# Substitutions in an antibody Fv against a bacterial DNA alkylation repair enzyme

The target, a bacterial DNA alkylation repair enzyme: MAHLTARMTNALKYFSIEDSEVTSAERLAIEIERKYSSRILGEVLQNIYVRYNDYPNMLIGICKSIGYFELNDVMPWGPTMLVGLLSHKNESVKEYAVAIVENWADVDLLPLLKNLDCASVWLKEYIQDVVSYLEECNVLRKEII

The starting Fv, numbered sequentially along each chain: VH: QVQLVQSGAEVKKPGSSVKVSCKASGGTFGRYRISWVRQAPGQGLEWMGWIMIIFGKANYAQKFQGRVIITADESSNTAYMELNSLKSEDTAVYYCAKRPDYGEDGDESYSYFALGIWGQGTMVTVSS VL: DIVLTQTPLSLPVSLGDQASISCRSSQSVEELYGFGVLHWYLQKPGQSPKLLIYKVSNRASGVPDRFSGSGSGTDFTLKISRVEAEDLGVYFCSQYEDKFRYTFGAGTKLELK

The predicted pose of the binder on its target:
């Protein structure tokens, strides 16, 4: 546990958001999930989230690592972390968290978007777009049993 | 205003591969869902797949599963579509497209599912 | 998969005519969703498709008010009150499918008699 957390912390400290490929942090997250479990990955990421909450670039790296996975693969810890990321004071962290919701496209996430405080007009508009998207998906999802 | 600019026309032999690029410029980074749609000469539109550039994660139409690879480069805001094992029936114009930008007129209501911005198209000709 | 059936496939007109194009969906998305997700595109000769109407009846930015969309259930209609030369081309309806897929109708060619 502590050694995985240290490896993941180092990967998050030194990744570039500008990389177009899977980052070293994303590769390590995949390795941890595959080799150990989703639960272990969740514990690692939650420990880093708590300790480095004032480091927006590390939280953005966590968002990209979580967003790689499907929602079902990161239940139940994924949505729990997402609540914290969406509520974060840094607007870039919020933006990446909203992008996770957009990528997962699960109607059950809709409540997470409805009470967000954000100062930026562009982020408010982005959230409104994702809400509309989830509402359209919700209707489509209800047809699929 | 956001523009989607695609790579140039290509002539390919059967059995080869083609990779078409689509660069988004003038808009917000990384939030784009880029769809790929093709049109054979004199035919209708056929959706191939899509990617969210920010996560580099693609979904494919069943018809193209296993032959198409859609990738992205977030730093350059570029999506790529690679089609393998080309056949003559793959001769088509290949388009990238995305939803309209948000934050325009206050009176407009956009659908996430509308494809409001289209690239200029890339003609791919597969001939023996 | 949703199938979109457009009629007619070819619509010869004179300038100034009214035109009506039909799109029928194999599944009623509106009955399930409480709103439509059907869109209309115009592709002029030699050009990329352009969004014309979104969510059944809303005109995209810059689209003249002579274009109107309507419909519910499985039956949708695009109307042009007075056809102009720049309206000639192929009209496609489109609908979102499950799992982020788009389905297009086969198209309706609006052309001069």
């Amino acid at each position: 546990m502590a050694h995985l957390t240290a490896r993941m912390t180092n990967a998050l400290k030194y990744f570039s958001i500008e990389d177009s490929e899977v980052t070293s942090a994303e590769r390590l997250a995949i390795e941890i999930e595959r080799k150990y479990s989703s639960r272990i990955l969740g514990e690692v990421l939650q420990n880093i989230y708590v300790r480095y909450n004032d480091y927006p670039n590390m939280l953005i790296g966590i968002c990209k690592s979580i967003g790689y996975f499907e929602l079902n693969d990161v239940m139940p810890w994924g949505p729990t972390m997402l609540v914290g990321l969406l509520s974060h004071k840094n607007e870039s962290v919020k933006e990446y968290a909203v992008a996770i919701v957009e990528n997962w496209a699960d109607v059950d996430l809709l409540p997470l978007l409805k009470n967000l405080d954000c100062a930026s007009v562009w982020l408010k508009e982005y959230i409104q777009d994702v809400v509309s998207y989830l509402e359209e998906c919700n209707v489509l999802r209800k047809e699929i049993i | 205003q956001v523009q989607l600019v695609q790579s140039g026309a290509e002539v390919k032999k059967p059995g080869s591969s083609v990779k078409v690029s689509c660069k988004a410029s003038g808009g917000t980074f990384g939030r784009y869902r880029i769809s790929w749609v093709r049109q054979a000469p004199g035919q209708g539109l056929e959706w191939m797949g899509w990617i969210m550039i920010i996560f580099g994660k693609a979904n494919y139409a069943q018809k193209f599963q296993g032959r198409v690879i859609i990738t992205a480069d977030e730093s350059s805001n570029t999506a790529y579509m690679e089609l393998n094992s080309l056949k003559s029936e793959d001769t088509a114009v290949y388009y990238c497209a995305k939803r309209p930008d948000y934050g325009e007129d206050g009176d407009e209501s956009y659908s996430y599912f509308a494809l409001g911005i289209w690239g200029q198209g890339t003609m791919v000709t597969v001939s023996s | 998969d949703i199938v979109l059936t457009q009629t007619p496939l070819s619509l010869p007109v004179s300038l100034g005519d009214q035109a009506s194009i039909s799109c029928r969906s194999s599944q009623s998305v509106e009955e399930l969703y409480g709103f439509g997700v059907l869109h209309w595109y115009l592709q002029k000769p030699g050009q990329s498709p352009k969004l014309l109407i979104y969510k059944v009846s809303n005109r995209a930015s810059g689209v003249p008010d002579r274009f109107s969309g309507s419909g519910s259930g499985t039956d949708f209609t695009l109307k042009i009150s007075r056809v102009e030369a720049e309206d000639l081309g192929v009209y496609f309806c489109s609908q979102y499918e499950d799992k982020f897929r788009y389905t297009f109708g086969a198209g309706t060619k609006l052309e001069l008699k």

All structures and binding outcomes here are computational predictions, and none has been measured.

## Candidate 1: VH G103R + VH F113G

Both substitutions fell in CDR-H3, where VH G103 grazed the target's E125 and VH F113 lay against its Y133 and E136. (Target residues carry no chain prefix.) The candidate scored far below the starting design, which remained the incumbent.

No reliable bound pose emerged. Losing an aromatic contact or crowding the loop with arginine could each be responsible.

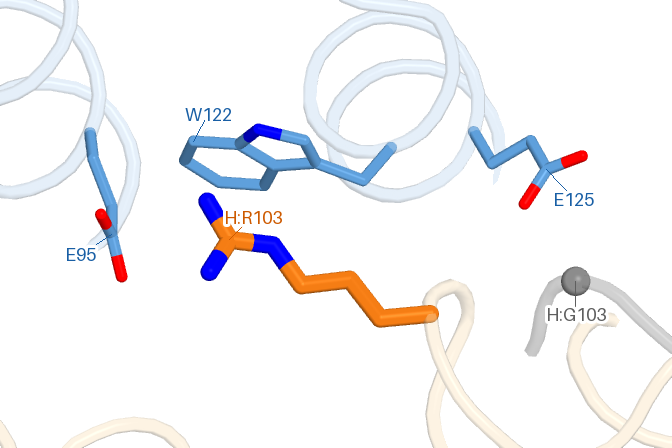
VH G103R laid onto the earlier pose near E95, W122 and E125, with the old side chain gray, the new one orange and target residues blue. Throughout, dashed lines are the polar contacts of just the one model drawn; some don't hold up in repeat predictions, and the text doesn't count them.

## Candidate 2: VH Y102K

VH Y102, in CDR-H3, rested on E125, Y126 and D129. With lysine there, computed binding went up, and the candidate became the incumbent.

The lysine kept only the D129 contact. Elsewhere, VH K57 reached Y68 and VH F113 reached C137, while VH R31 left W122. A positive charge plausibly suited this acidic patch, although the lysine made no modelled salt bridge.

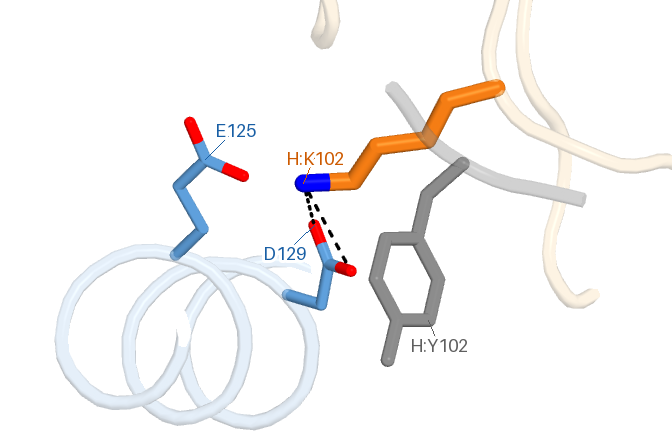
VH Y102K beside E125 and D129, with the old binder laid onto the new pose.

## Candidate 3: VL V37S + VL F100Y

VL V37 in CDR-L1 brushed L140, and VL F100 in CDR-L3 sat against A105 and Y133. The modelled interaction got weaker, and the pair was dropped.

Neither new residue held a steady contact. The pose shifted, costing hydrogen bonds to the target's Y96 and Y133. Both substitutions added hydroxyls near largely nonpolar partners, a possible mismatch, but neither was tested alone.

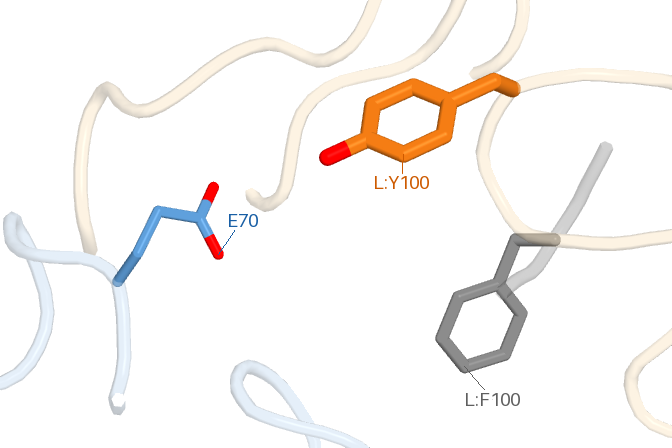
VL F100Y with the target's E70, the old binder laid onto the new pose.

## Candidate 4: VH R31H

In CDR-H1, VH R31 formed a salt bridge with E95 and also touched Y126. Histidine scored above the incumbent and was carried forward.

It lay against E95 and hydrogen-bonded to it. A compact ring may have fitted well here, but the contacts do not clearly explain its advantage over a salt bridge.

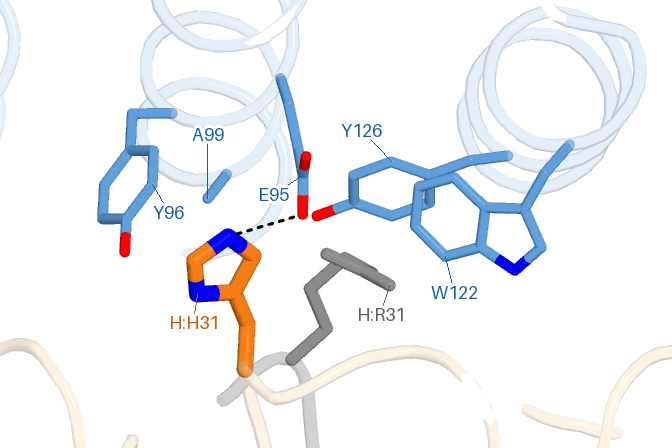
VH R31H among E95, Y96, A99, W122 and Y126.

## Candidate 5: VH G30R + VH F55L

VH G30 in CDR-H1 had no lasting target contact, whereas VH F55 in CDR-H2 covered K64, G67, A99, I100 and N103. The pair was computed to be favorable, and both joined the incumbent.

The arginine formed a salt bridge with E95, and the leucine kept the phenylalanine's partners except I100. The pose shifted, and VH K57 gained hydrogen bonds to the backbone of G67 and Y68. Either the new charge pair or a closer fit around the smaller leucine might account for the gain.

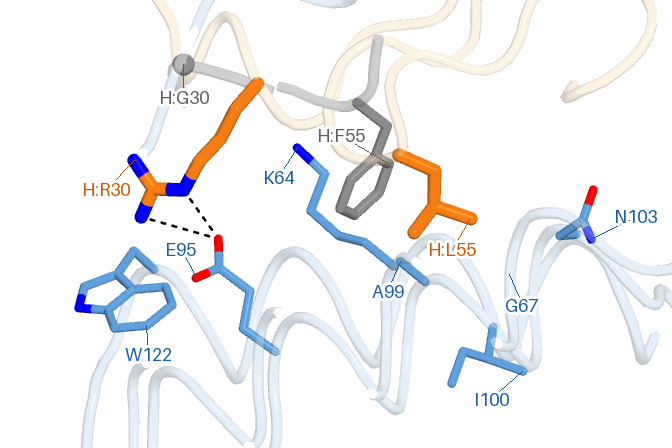
VH G30R and VH F55L with K64, G67, E95, A99, I100, N103 and W122, the old binder laid onto the new pose.

## Candidate 6: VH F113Y

The CDR-H3 ring of VH F113 leaned on Y133 and E136. Adding a hydroxyl sent computed binding down, so phenylalanine stayed.

The tyrosine hydrogen-bonded to E136 but lost Y133, and contacts around CDR-H1 and CDR-H2 rearranged. The new bond probably did not repay the lost aromatic contact.

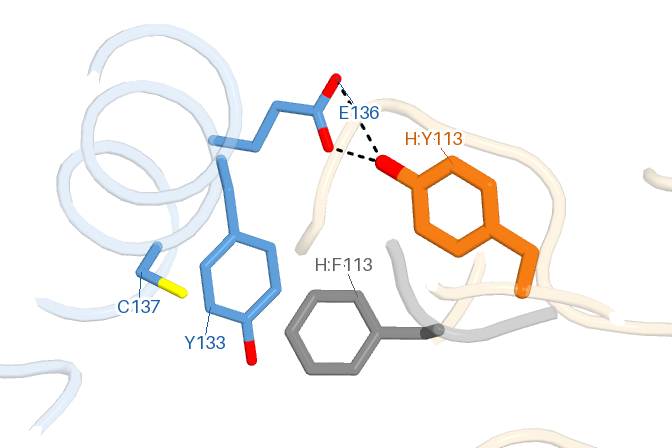
VH F113Y beside Y133, E136 and C137.

## Candidate 7: VH G56A

VH G56 in CDR-H2 only skimmed S20, in a target loop. Alanine scored about level with the incumbent and was not adopted.

It made no consistent contact, suggesting that a methyl group here had little to gain or disturb.

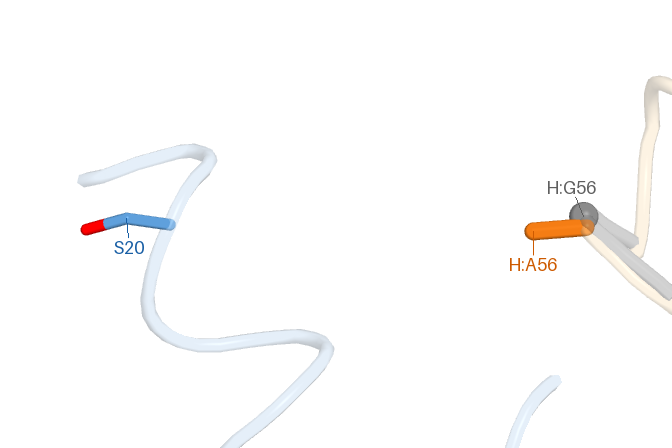
VH G56A near S20.

## Candidate 8: VH I54V

VH I54, also in CDR-H2, nestled against E95, Y96 and A99. Shortening it left computed binding essentially unchanged, and isoleucine was retained.

Valine lost E95 but kept Y96 and A99, while VH R30 gained a hydrogen bond to Y96. Either branched hydrophobic residue apparently covered this helical surface adequately.

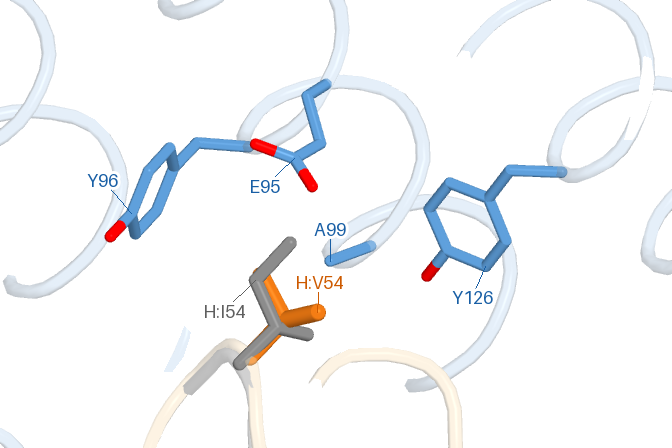
VH I54V among E95, Y96, A99 and Y126.

## Candidate 9: VH M52P

VH M52 extended from CDR-H2 across A99, E102 and N103. With proline, the modelled interaction got much weaker, and the substitution was discarded.

Proline held none of those contacts, and VH K57 lost its hold on N103. The short ring likely could not reach the helix, and its backbone constraint may have distorted the loop.

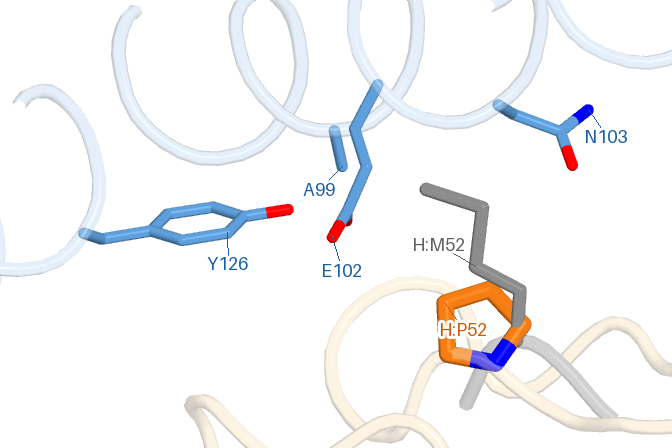
VH M52P with A99, E102, N103 and Y126.

## Candidate 10: VH H31R

This substitution restored the original CDR-H1 arginine where VH H31 hydrogen-bonded to E95 and touched Y126. The two versions scored about the same, so histidine stayed.

Arginine recovered its E95 salt bridge but lacked the Y126 contact. Histidine's earlier advantage thus seemed to depend on context, perhaps because the pose had shifted and VH R30 now also engaged E95.

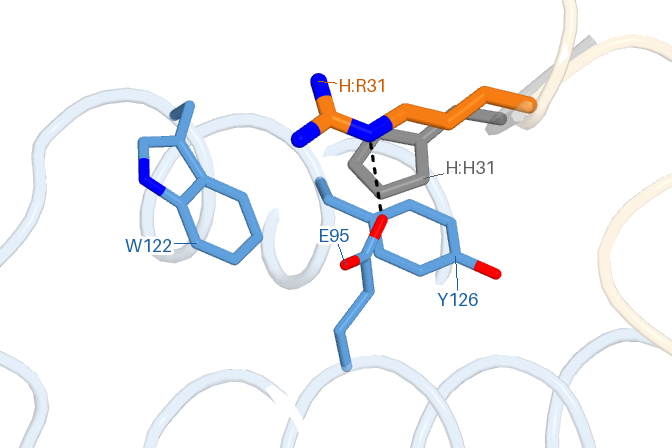
VH H31R beside E95, W122 and Y126.

## Candidate 11: VH R30G + VH K102L

VH R30 was salt-bridged to E95, while VH K102 by now lay only lightly against Q128 and D129. Replacing both was computed to be unfavorable, and the incumbent stood.

Glycine lost the bridge, and leucine just grazed D129. Removing two positive charges from an acidic surface was the likely cost, though their shares could not be separated.

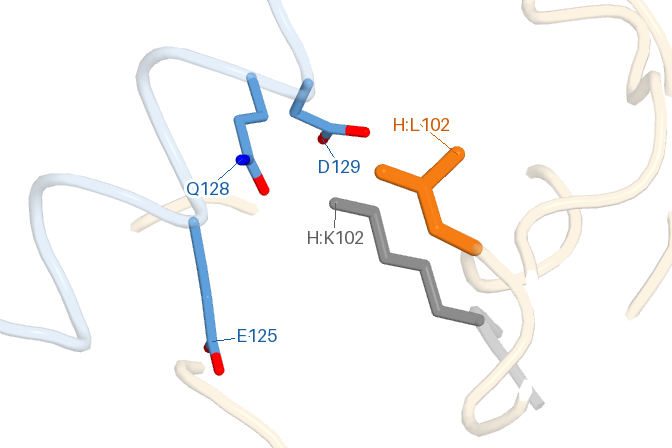
VH K102L near E125, Q128 and D129.

## Candidate 12: VH M52F

The incumbent's VH M52 still spanned A99, E102 and N103. Computed binding went up with phenylalanine, giving a new incumbent.

The ring touched the same residues, although VH L55 lost K64 and VH K57 lost a hydrogen bond to N103. A broad, rigid side chain probably covered this patch better than flexible methionine, consistent with proline's inability to reach it.

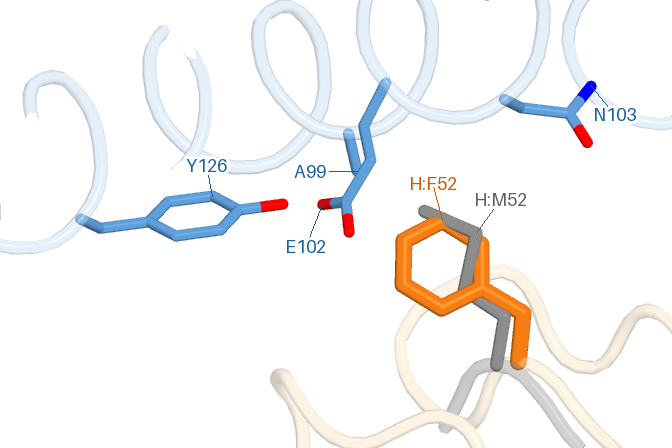
VH M52F against A99, E102, N103 and Y126.

## Candidate 13: VH H31G + VL G34Q

VH H31 engaged E95 and Y126, and VL G34 in CDR-L1 sat just within reach of I144. This candidate scored below the incumbent and was set aside.

Glycine merely brushed W122, and glutamine found no steady partner. VH R30 also lay less closely against E95, despite new contacts from VH T28 and VH R33. A looser grip on E95 was a plausible cause, but the VL substitution may have contributed.

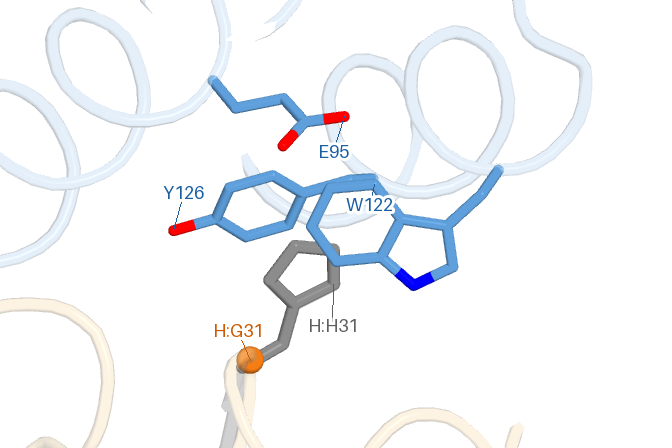
VH H31G near E95, W122 and Y126.

## Candidate 14: VH H31D

Here VH H31 alone, with its E95 hydrogen bond and Y126 contact, was exchanged for aspartate. The modelled interaction got weaker, and histidine was kept.

Aspartate touched W122 but placed a negative charge near E95, and VH R30 again loosened its contact with that glutamate. Repulsion was the likely reason, since histidine and arginine had both paired with E95.

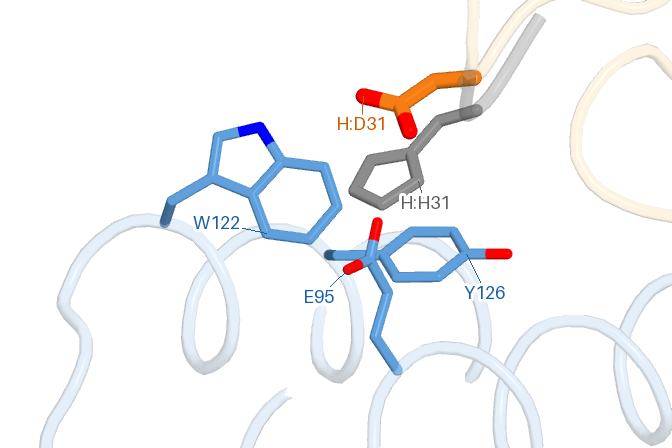
VH H31D beside E95, W122 and Y126.

## The final design and what the target favors

Candidate 12 was the best overall, carrying VH G30R + R31H + M52F + F55L + Y102K. Its predicted binding was far above that of the start, with a confidently modelled interface.

Its sequence: VH: QVQLVQSGAEVKKPGSSVKVSCKASGGTFRHYRISWVRQAPGQGLEWMGWIFIILGKANYAQKFQGRVIITADESSNTAYMELNSLKSEDTAVYYCAKRPDKGEDGDESYSYFALGIWGQGTMVTVSS VL: DIVLTQTPLSLPVSLGDQASISCRSSQSVEELYGFGVLHWYLQKPGQSPKLLIYKVSNRASGVPDRFSGSGSGTDFTLKISRVEAEDLGVYFCSQYEDKFRYTFGAGTKLELK

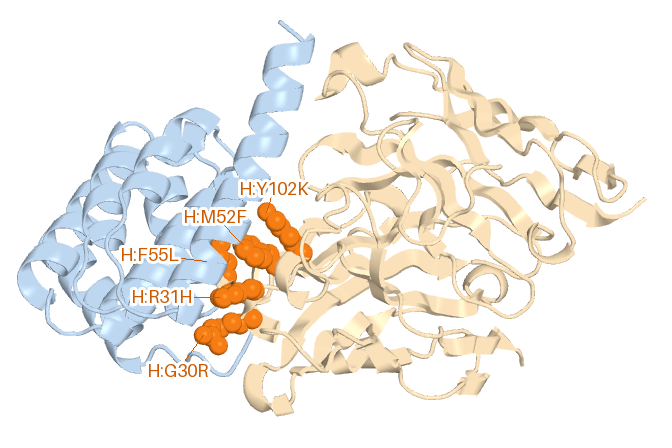
The final complex, with the target pale blue, the binder pale orange and side chains that differ from the start as orange spheres.

The predictions favored positive or hydrogen-bond-donating side chains opposite the target's acidic residues. VH R30 and VH H31 addressed E95, with arginine also acceptable at VH 31. VH R99 paired with D129, while VH K102 lay nearby and hydrogen-bonded to S132. VH K57 and VL K99 met E70, and VL K55 met E136.

Hydrophobic side chains carried much of the remaining interface. The helical face from Y96 to N103 favored phenylalanine at VH 52, took isoleucine or valine at VH 54, and accommodated leucine at VH 55. Around Y133 and L140, the model relied on VH Y112, VH F113, VL V37 and VL F100.

The predictions argued against an acid at VH 31, proline at VH 52 and tyrosine at VH 113. Less certainly, because these came in pairs, they discouraged glycine at VH 30, 31 or 113, leucine at VH 102, and added hydroxyls at VL 37 and 100.